The binder covers a target surface where helices and loops bring hydrophobic side chains together with lysines, polar groups and exposed backbone. The target is a YqcI/YcgG family protein from Pseudomonadota, and the sequence used may be one domain of it.

Target sequence: MNGIVYTQSEIAKMQGWLGDMGRQILGRFNSDNAKQKALFPCLFARKAFAQGMVKFLPIVYMQDKAQYDLECFAQGLKNYLELAISAWDGKFNTAYPLLVVFEPVQGYSQTKDYQDIFVQALQYLIDNDEKSWVGEIPFNPNQEFWTMCFHGVQIFINVSHPNHHLRLSRNLCDTLILVINPRERFDVFAGDNEAGYAIREQIRKNIDNYDLIPRSPLLGHYQLGELEWVQYMLPVTNDEKSMQCPLSFERYYKK

Starting minibinder, 63 residues: MDDGFNRENLLKIFEKARKDFRREYRRLRRRGDHRGAREVRKQMKQQYNQLEFHLDLLRDQEQ

Predicted complex (target, then binder):
């Protein structure tokens, strides 16, 4: 295990499953991709791709242990967050997004499998975090203004998986993907102001044009008091309830 | 609004915000609230960086 974060150019040239998955993801973000009828909805993702800024963290499935290497996930995310915070000068050209790519495994590809892996991954971060939870952020995901935190950083997570046959904007490639960004960037680039509301609504309109299903009613804005947990992994249809948060924060209450 | 993410509207938003920040900055300076005045200047810079980025996104779409 190594927690290595790869650059966009490295992934584009790579052989094997990681290169295959990475090229599918990059093809989604590429505005010049003739195979897509509509542009990918997230303007930030398209620009990050155009500038060669996307970072990738592969999570290998350990056959001999029948589990994903979550220690690699935690170490890789830590390394990424340290770099991302130190490198960011407040402008977009240093705001590198992270895509965590789980190795595709035959027979481990149902929506419930992806839900279970997502939960296990976040629980591992909670249980193995070397830094305190961010002081003003509640522990309970059902509380207003809750966000996931790791390594002293508030993060936002967008989950993609291939069983989104209608919500195509959450289907980046043939495996589970976690798109992770430090939350501070959204406060800067989209913000709780009139310009931020304008670009968010534009992205939602883009989603309506791209997906084969109307935008999820669960989508919201952190600073408006809407629950963030339910936005990470959206249901495959709009009439399904979001996954209840099964995460345990008991380690923080017992101090 | 239906025409929210376009150059004309973004420039209007910025000009309004710039005027509001200048007014608040002057008010805080007159009251001797120098920490508040510095915070307002910081927020104004952040708004300008946001506008610059949004305008850059719009230029990309025009290509």
């Amino acid at each position: 295990m190594n927690g290595i974060v790869y650059t966009q150019s490295e992934i584009a040239k790579m052989q094997g499953w990681l290169g295959d998955m990475g090229r599918q993801i990059l093809g989604r973000f590429n505005s010049d991709n003739a195979k897509q009828k509509a542009l990918f909805p997230c303007l930030f993702a398209r620009k990050a791709f155009a500038q060669g800024m996307v970072k990738f963290l592969p999570i290998v499935y350990m056959q001999d242990k029948a589990q994903y290497d979550l220690e690699c996930f935690a170490q890789g995310l830590k390394n990424y967050l340290e770099l991302a915070i130190s490198a960011w000068d407040g402008k977009f050209n240093t705001a590198y997004p992270l895509l965590v790519v789980f190795e595709p495994v035959q027979g481990y590809s149902q929506t419930k499998d992806y839900q279970d892996i997502f939960v296990q991954a976040l629980q591992y971060l909670i249980d193995n975090d070397e830094k305190s939870w961010v002081g003003e952020i509640p522990f309970n995901p059902n509380q207003e203004f809750w966000t996931m935190c790791f390594h002293g950083v508030q993060i936002f997570i967008n989950v993609s998986h291939p069983n989104h046959h209608l919500r195509l904007s959450r289907n980046l490639c043939d495996t589970l993907i976690l798109v992770i960004n430090p939350r501070e960037r959204f406060d800067v680039f989209a913000g709780d102001n009139e310009a931020g509301y304008a670009i968010r609504e534009q992205i939602r309109k883009n989603i309506d044009n791209y997906d084969l299903i109307p935008r999820s009613p669960l989508l919201g804005h952190y600073q408006l008091g809407e629950l963030e947990w339910v936005q990470y992994m959206l249901p495959v249809t709009n009439d399904e309830k979001s996954m209840q948060c099964p995460l345990s924060f008991e380690r923080y209450y017992k101090k | 609004m239906d025409d929210g993410f376009n150059r004309e509207n973004l420039l209007k938003i910025f000009e309004k915000a710039r005027k509001d920040f200048r007014r608040e900055y002057r008010r805080l300076r007159r009251r001797g609230d120098h920490r508040g005045a510095r915070e307002v200047r910081k927020q104004m810079k952040q708004q300008y960086n946001q506008l610059e980025f949004h305008l850059d996104l719009l230029r990309d779409q025009e290509q």

All structures and outcomes described here are computed, not measured, and rest on an assessment of the interface in each predicted complex.

In the starting design, the binder's second helix supplies most of the contacts, reaching target Leu43, Phe44, Lys47, Phe92 and the stretch from Phe189 to Ile199. The first helix and the N-terminal loop also touch the target. Each step makes one or more substitutions in the incumbent, the best design so far, and is judged against it.

## Step 1: position 46

Aspartate in place of Gln46, in the binder's second helix, gives a poorer predicted binder. The glutamine has no stable target contact, whereas the aspartate rests against target Val188. Binder Asn49 gains a hydrogen bond to the backbone of target Gly90, but binder Gln50 loses one to the backbone of target Ala190. That loss may outweigh the gains. The starting design remains the incumbent.

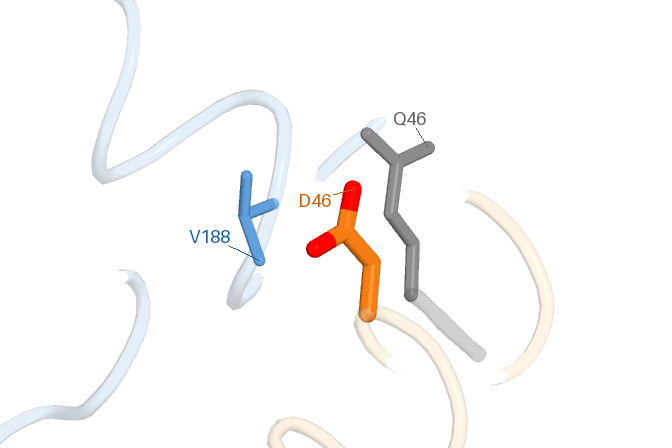
Aspartate in place of Gln46 beside target Val188, with the old side chain gray, the new one orange and the target blue. Dashes in these pictures mark polar contacts in a single prediction; only those that persist from model to model count as bonds in the text.

## Step 2: positions 50 and 53

With asparagine in place of Gln50 and tryptophan in place of Phe53, the design scores far below the incumbent. Both sit in the second helix. The glutamine lies against target Phe189 and hydrogen-bonds to Asn193 and the Ala190 backbone, while the phenylalanine meets target Phe44, Lys47, Phe92 and Phe189. The variant cannot be placed reliably on the target. A shorter amide may miss its partners, or the larger ring may crowd the site, but the two effects cannot be separated.

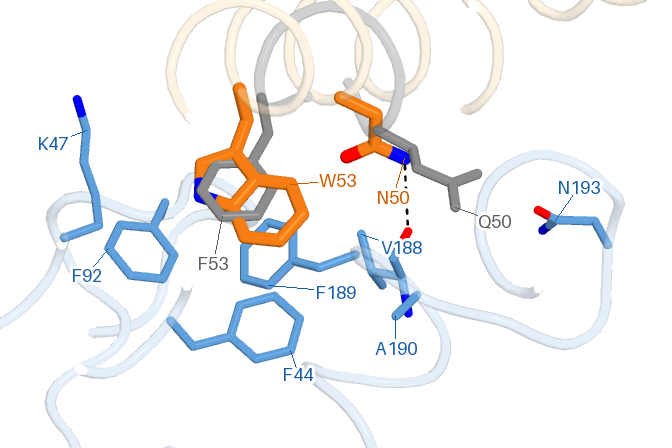
Asparagine in place of Gln50 and tryptophan in place of Phe53, with target Phe44, Lys47, Phe92, Phe189, Ala190 and Asn193.

## Step 3: position 3

Tyrosine in place of Asp3, in the binder's N-terminal loop, scores about level with the incumbent and is not kept. The aspartate has no lasting partner, and the tyrosine reaches target Ala198. This peripheral contact appears to add little.

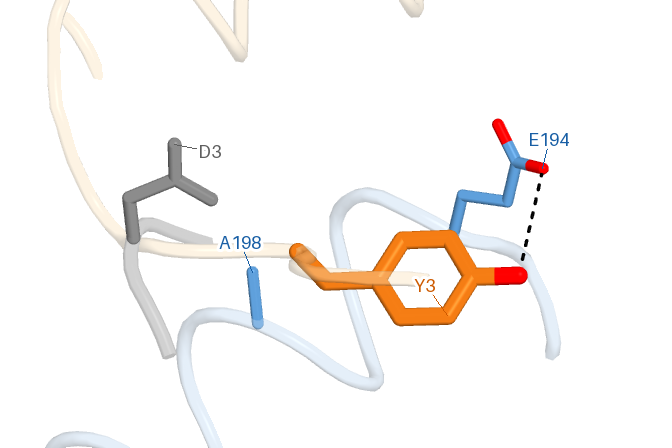
Tyrosine in place of Asp3 near target Glu194 and Ala198, with the old binder superimposed on the new pose.

## Step 4: position 53

Leucine in place of Phe53 is expected to enhance affinity, and the variant becomes the incumbent. The leucine keeps the ring's target partners: Phe44, Lys47, Phe92 and Phe189. Elsewhere, binder Asp3 forms a salt bridge with target Lys205, and binder Gln61 meets target Leu43. This largely aromatic patch evidently does not require an aromatic partner, and a smaller hydrophobic side chain may let the helix seat more comfortably.

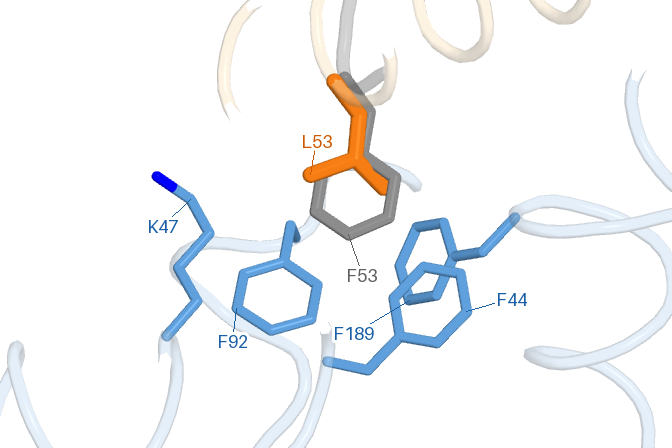
Leucine in place of Phe53 among target Phe44, Lys47, Phe92 and Phe189.

## Step 5: positions 13 and 40

The design with phenylalanine in place of Ile13 and alanine in place of Val40 is a better predicted binder, and both substitutions are carried forward. In the first helix, the isoleucine touches target Glu194 and Ala195, and the phenylalanine extends that coverage to Asn193. Binder position 40, in the second helix, has no consistent target contact before or after. Binder Asp3 and Gln61 lose contact with target Lys205 and Gln202, respectively. The broader ring is a plausible source of the gain, but neither substitution is tested alone.

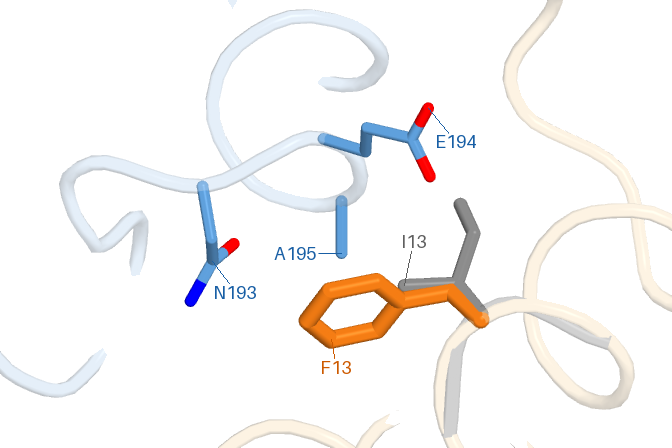
Phenylalanine in place of Ile13, with target Asn193, Glu194 and Ala195.

## Step 6: position 57

Isoleucine in place of Leu57, in the second helix, scores above the incumbent and is retained. Both isomers contact target Leu43 and Phe44, but only the leucine reaches Lys47. That target lysine also parts from binder Leu53 and settles against binder Asp56, while binder Gln50 picks up packing against target Phe189. Branching closer to the backbone may suit the hydrophobic patch and allow these neighbors to adjust.

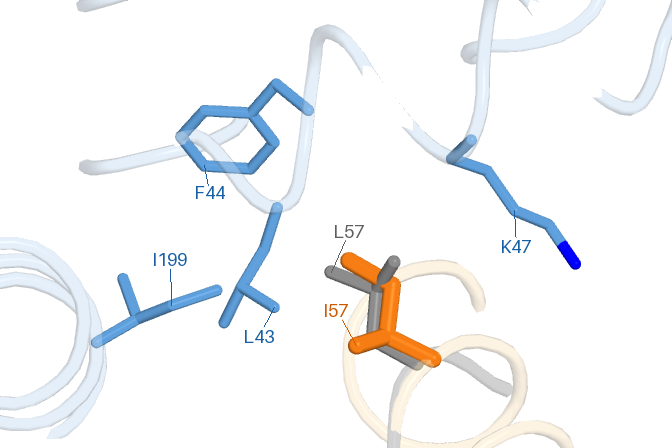
Isoleucine in place of Leu57, with target Leu43, Phe44, Lys47 and Ile199.

## Step 7: position 50

With tyrosine in place of Gln50, the design is expected to be a much weaker binder. The glutamine's amide hydrogen-bonds to target Asn193 and the Ala190 backbone, next to Phe189. The variant yields no trustworthy pose, so its contacts are unknown. A bulky, rigid phenol probably cannot reproduce those bonds in the same space.

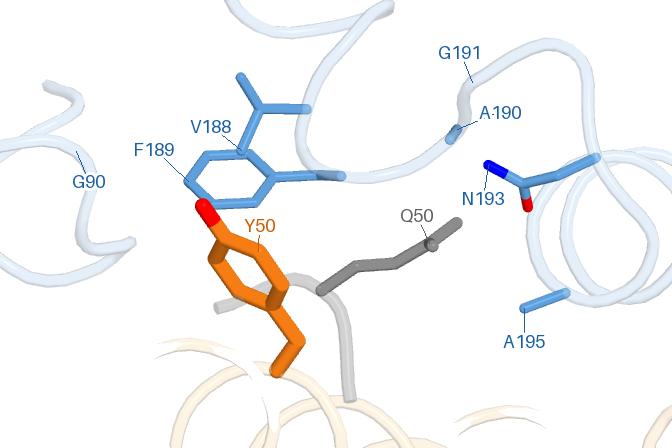
Tyrosine in place of Gln50, with target residues including Phe189, Ala190 and Asn193.

## Step 8: position 57

Glutamine in place of Ile57 is expected to reduce affinity sharply. The isoleucine covers target Leu43 and Phe44, whereas the variant's position on the target is uncertain. Since leucine and isoleucine both support a modelled interface, the likely cost is putting a polar amide against nonpolar side chains that offer it no hydrogen bonds.

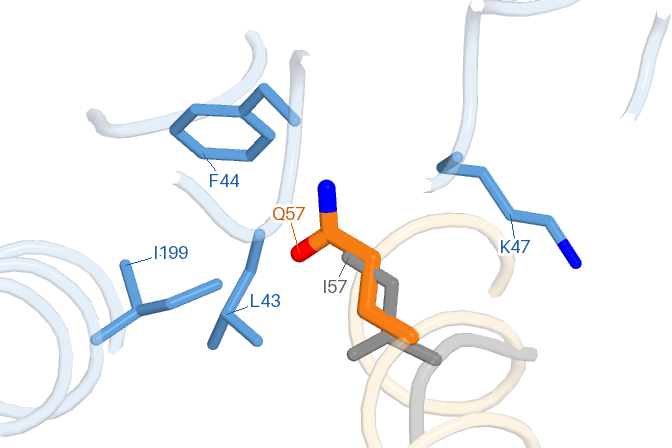
Glutamine in place of Ile57, overlaid on the earlier design's pose, with target Leu43, Phe44, Lys47 and Ile199.

## Step 9: positions 3 and 15

Tyrosine in place of Asp3 together with alanine in place of Glu15 leaves predicted affinity essentially unchanged. Either residue at binder position 3 only grazes target Ala198, and position 15, in the first helix, makes no regular target contact in either form. The incumbent stays.

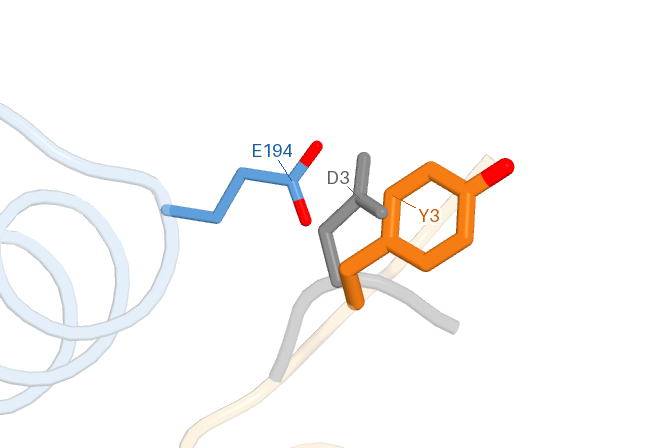
Tyrosine in place of Asp3, with target Glu194.

## Step 10: position 46

Aspartate in place of Gln46 now scores about the same as the incumbent and is not adopted. In this background the glutamine already touches target Val188, and the aspartate does likewise. Unlike in step 1, binder Gln50 keeps its bond to the target backbone, which may explain why the same substitution carries no clear penalty here.

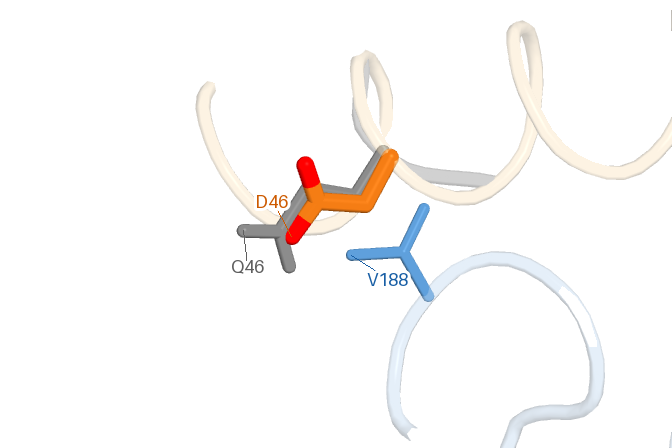
Aspartate in place of Gln46, next to target Val188.

## Step 11: position 52

Tryptophan in place of Glu52, in the second helix, makes a poorer predicted binder. The glutamate forms a salt bridge with target Lys91, and the tryptophan finds no stable partner. Binder Asn49 also loses its hydrogen bond to target Gly90, and binder Phe13 and Gln50 lose packing against target Asn193 and Phe189, respectively. Binder Leu53 regains target Lys47, but this apparently cannot offset the missing charge pair and the other losses.

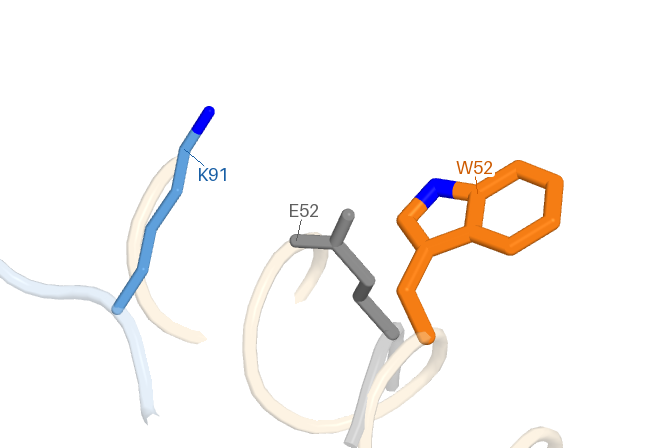
Tryptophan in place of Glu52, with target Lys91.

## Step 12: positions 3 and 4

Combining tyrosine in place of Asp3 with aspartate in place of Gly4 gives a comparable predicted binder, and neither is kept. The original loop residues only brush target Ala198. The tyrosine lies against target Glu194 and Ala198, and the new aspartate pairs with target Lys205. Meanwhile, binder Phe5 and Asp56 lose packing against target Leu43 and Lys47, respectively, so gains and losses may cancel.

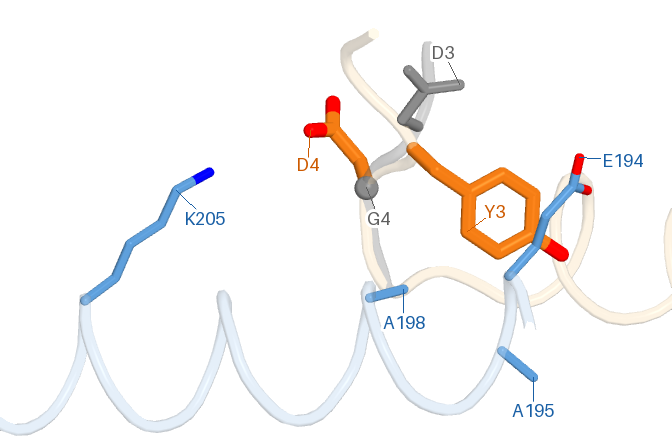
Tyrosine in place of Asp3 and aspartate in place of Gly4, with target Glu194, Ala195, Ala198 and Lys205.

## Step 13: position 50

Valine in place of Gln50 scores below the incumbent. The valine contacts target Val188 and Phe189, but its side chain cannot hydrogen-bond to Ala190 or Asn193. The bond from binder Asn49 to target Gly90 and the salt bridge from binder Glu52 to target Lys91 also disappear. New packing of binder Asn49 and Gln61 against target Lys91 and Gln202 does not compensate, suggesting that nonpolar contact is a poor exchange for these polar interactions.

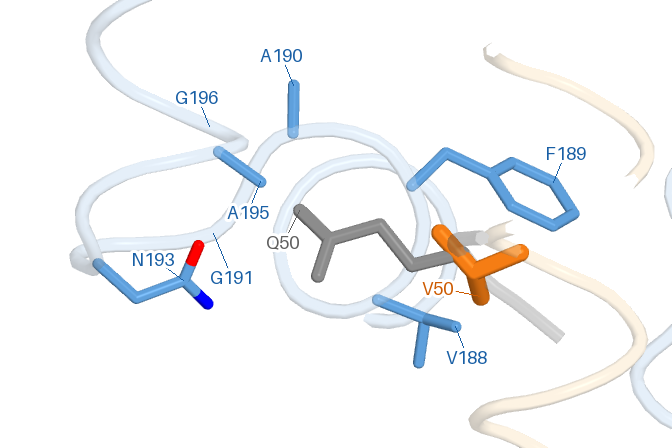
Valine in place of Gln50, with target residues including Val188, Phe189, Ala190 and Asn193.

## Step 14: positions 3 and 54

A design with tyrosine in place of Asp3 and alanine in place of His54 is expected to be a weaker binder. The histidine, in the second helix, hydrogen-bonds to the backbone of target Phe189 and fits against Ala195 and Ile199. The alanine scarcely reaches target Ile199, and binder Gln50 trades its bond to target Ala190 for contact with Ala195. The tyrosine meets target Glu194 and Tyr197. Because that substitution is neutral alone in step 3, losing the histidine is the likelier cause, although it is not tested separately.

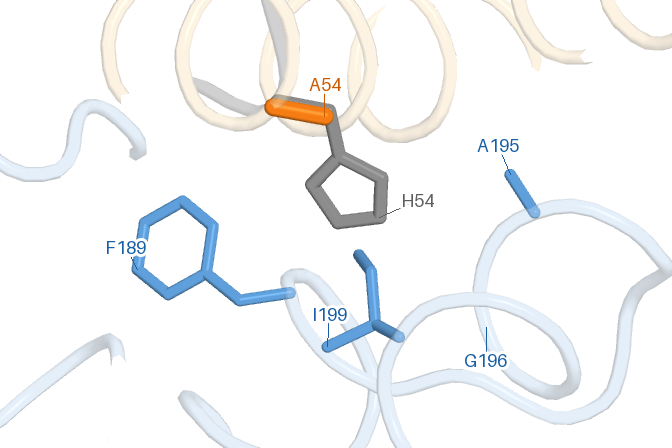
Alanine in place of His54, with target Phe189, Ala195, Gly196 and Ile199.

## Step 15: position 5

Tyrosine in place of Phe5, in the N-terminal loop, produces a far poorer predicted binder. The ring keeps target Ala198, Ile199 and Gln202 but loses Leu43. Binder Gln46 and Gln50 lose packing against target Val188 and Phe189, and binder Asn49 loses its bond to target Gly90, while binder Leu53 gains target Lys47. The added hydroxyl may be hard to accommodate in this mostly nonpolar site, shifting the binder as a whole.

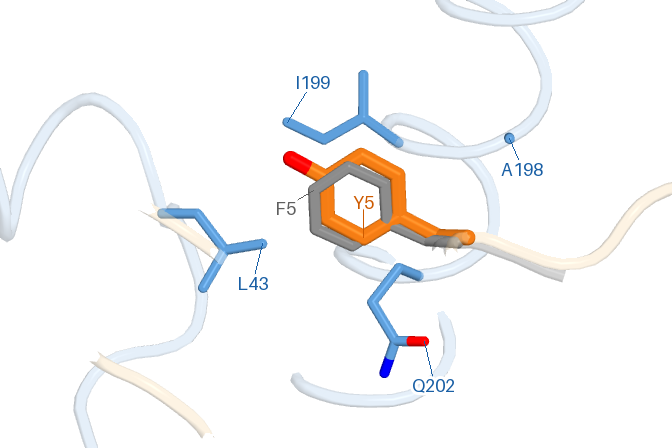
Tyrosine in place of Phe5, with target Leu43, Ala198, Ile199 and Gln202.

## Step 16: position 3

Tyrosine in place of Asp3, made alone in the current incumbent, is expected to have little effect on affinity. Where the aspartate skims target Ala198, the tyrosine rests against both Glu194 and Ala198. The extra contact again brings no clear benefit, and the aspartate stays.

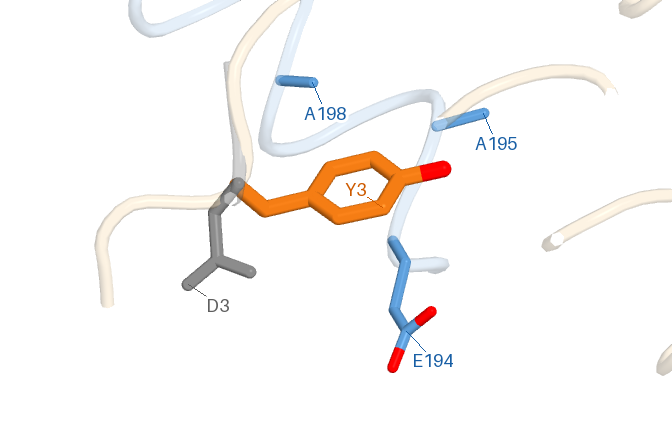
Tyrosine in place of Asp3, with target Glu194, Ala195 and Ala198.

## Step 17: positions 3 and 10

With tyrosine in place of Asp3 and isoleucine in place of Leu10, the design scores on a par with the incumbent and does not replace it. The tyrosine makes only glancing contact with target Glu194 and Ala198. In the first helix, the isoleucine sits more firmly against target Ala195 than the leucine does, apparently too small a difference to matter.

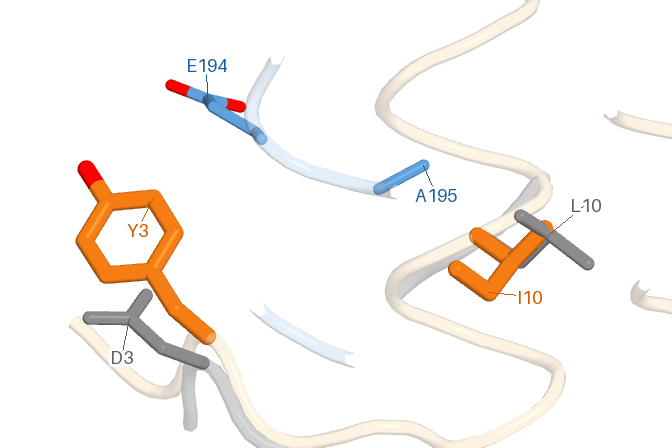
Tyrosine in place of Asp3 and isoleucine in place of Leu10, with target Glu194 and Ala195.

## Step 18: position 4

Aspartate in place of Gly4 leaves predicted affinity about where it was and is not kept. The glycine hardly touches target Ala198, while the aspartate forms a salt bridge with target Lys205. A charge pair on a peripheral loop may gain little over interacting with water.

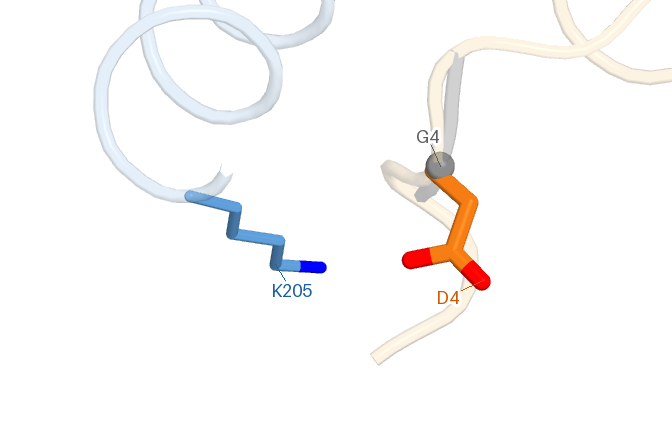
Aspartate in place of Gly4, with target Lys205.

## The resulting design

The best design overall is the incumbent from step 6, a far better predicted binder than the start. It carries phenylalanine in place of Ile13, alanine in place of Val40, leucine in place of Phe53 and isoleucine in place of Leu57, and its interface is predicted with confidence.

Final sequence: MDDGFNRENLLKFFEKARKDFRREYRRLRRRGDHRGAREARKQMKQQYNQLELHLDILRDQEQ

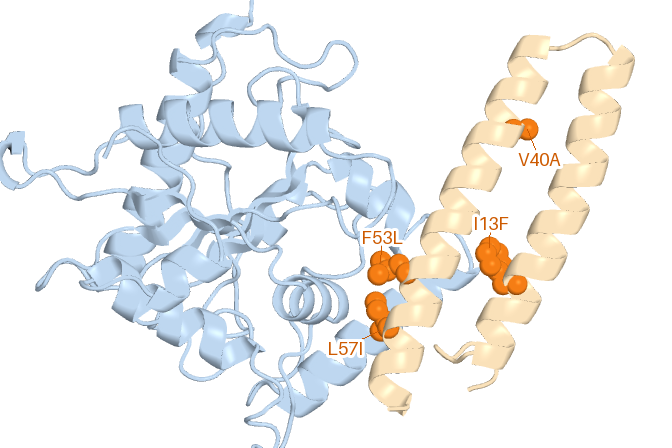
The whole final complex, with the target pale blue, the binder pale orange and the side chains that differ from the start as orange spheres.

## What the target wants

The predictions favor a second helix that combines medium-sized aliphatic side chains with well-placed polar ones. Binder Leu53 suits target Phe44, Phe92 and Phe189, and binder Ile57 suits target Leu43 and Phe44. Binder Gln50 and His54 both pack and hydrogen-bond to the target backbone, as does Asn49. Acidic side chains pair with the flanking lysines: binder Glu52 with target Lys91, and binder Asp56 and Asp60, which are never varied, with target Lys47.

Outside that helix, the predictions favor phenylalanine at binder position 5 and probably at position 13, where the gain comes together with alanine at position 40. The substitutions tried at binder positions 3, 4, 10 and 15 offer no clear advantage even when they add contacts, and aspartate at 46 is neutral at best.

The predictions argue against a polar amide at binder position 57, tyrosine at 5, tyrosine or valine at 50, tryptophan at 52 and probably alanine at 54. They also strongly disfavor asparagine at 50 combined with tryptophan at 53.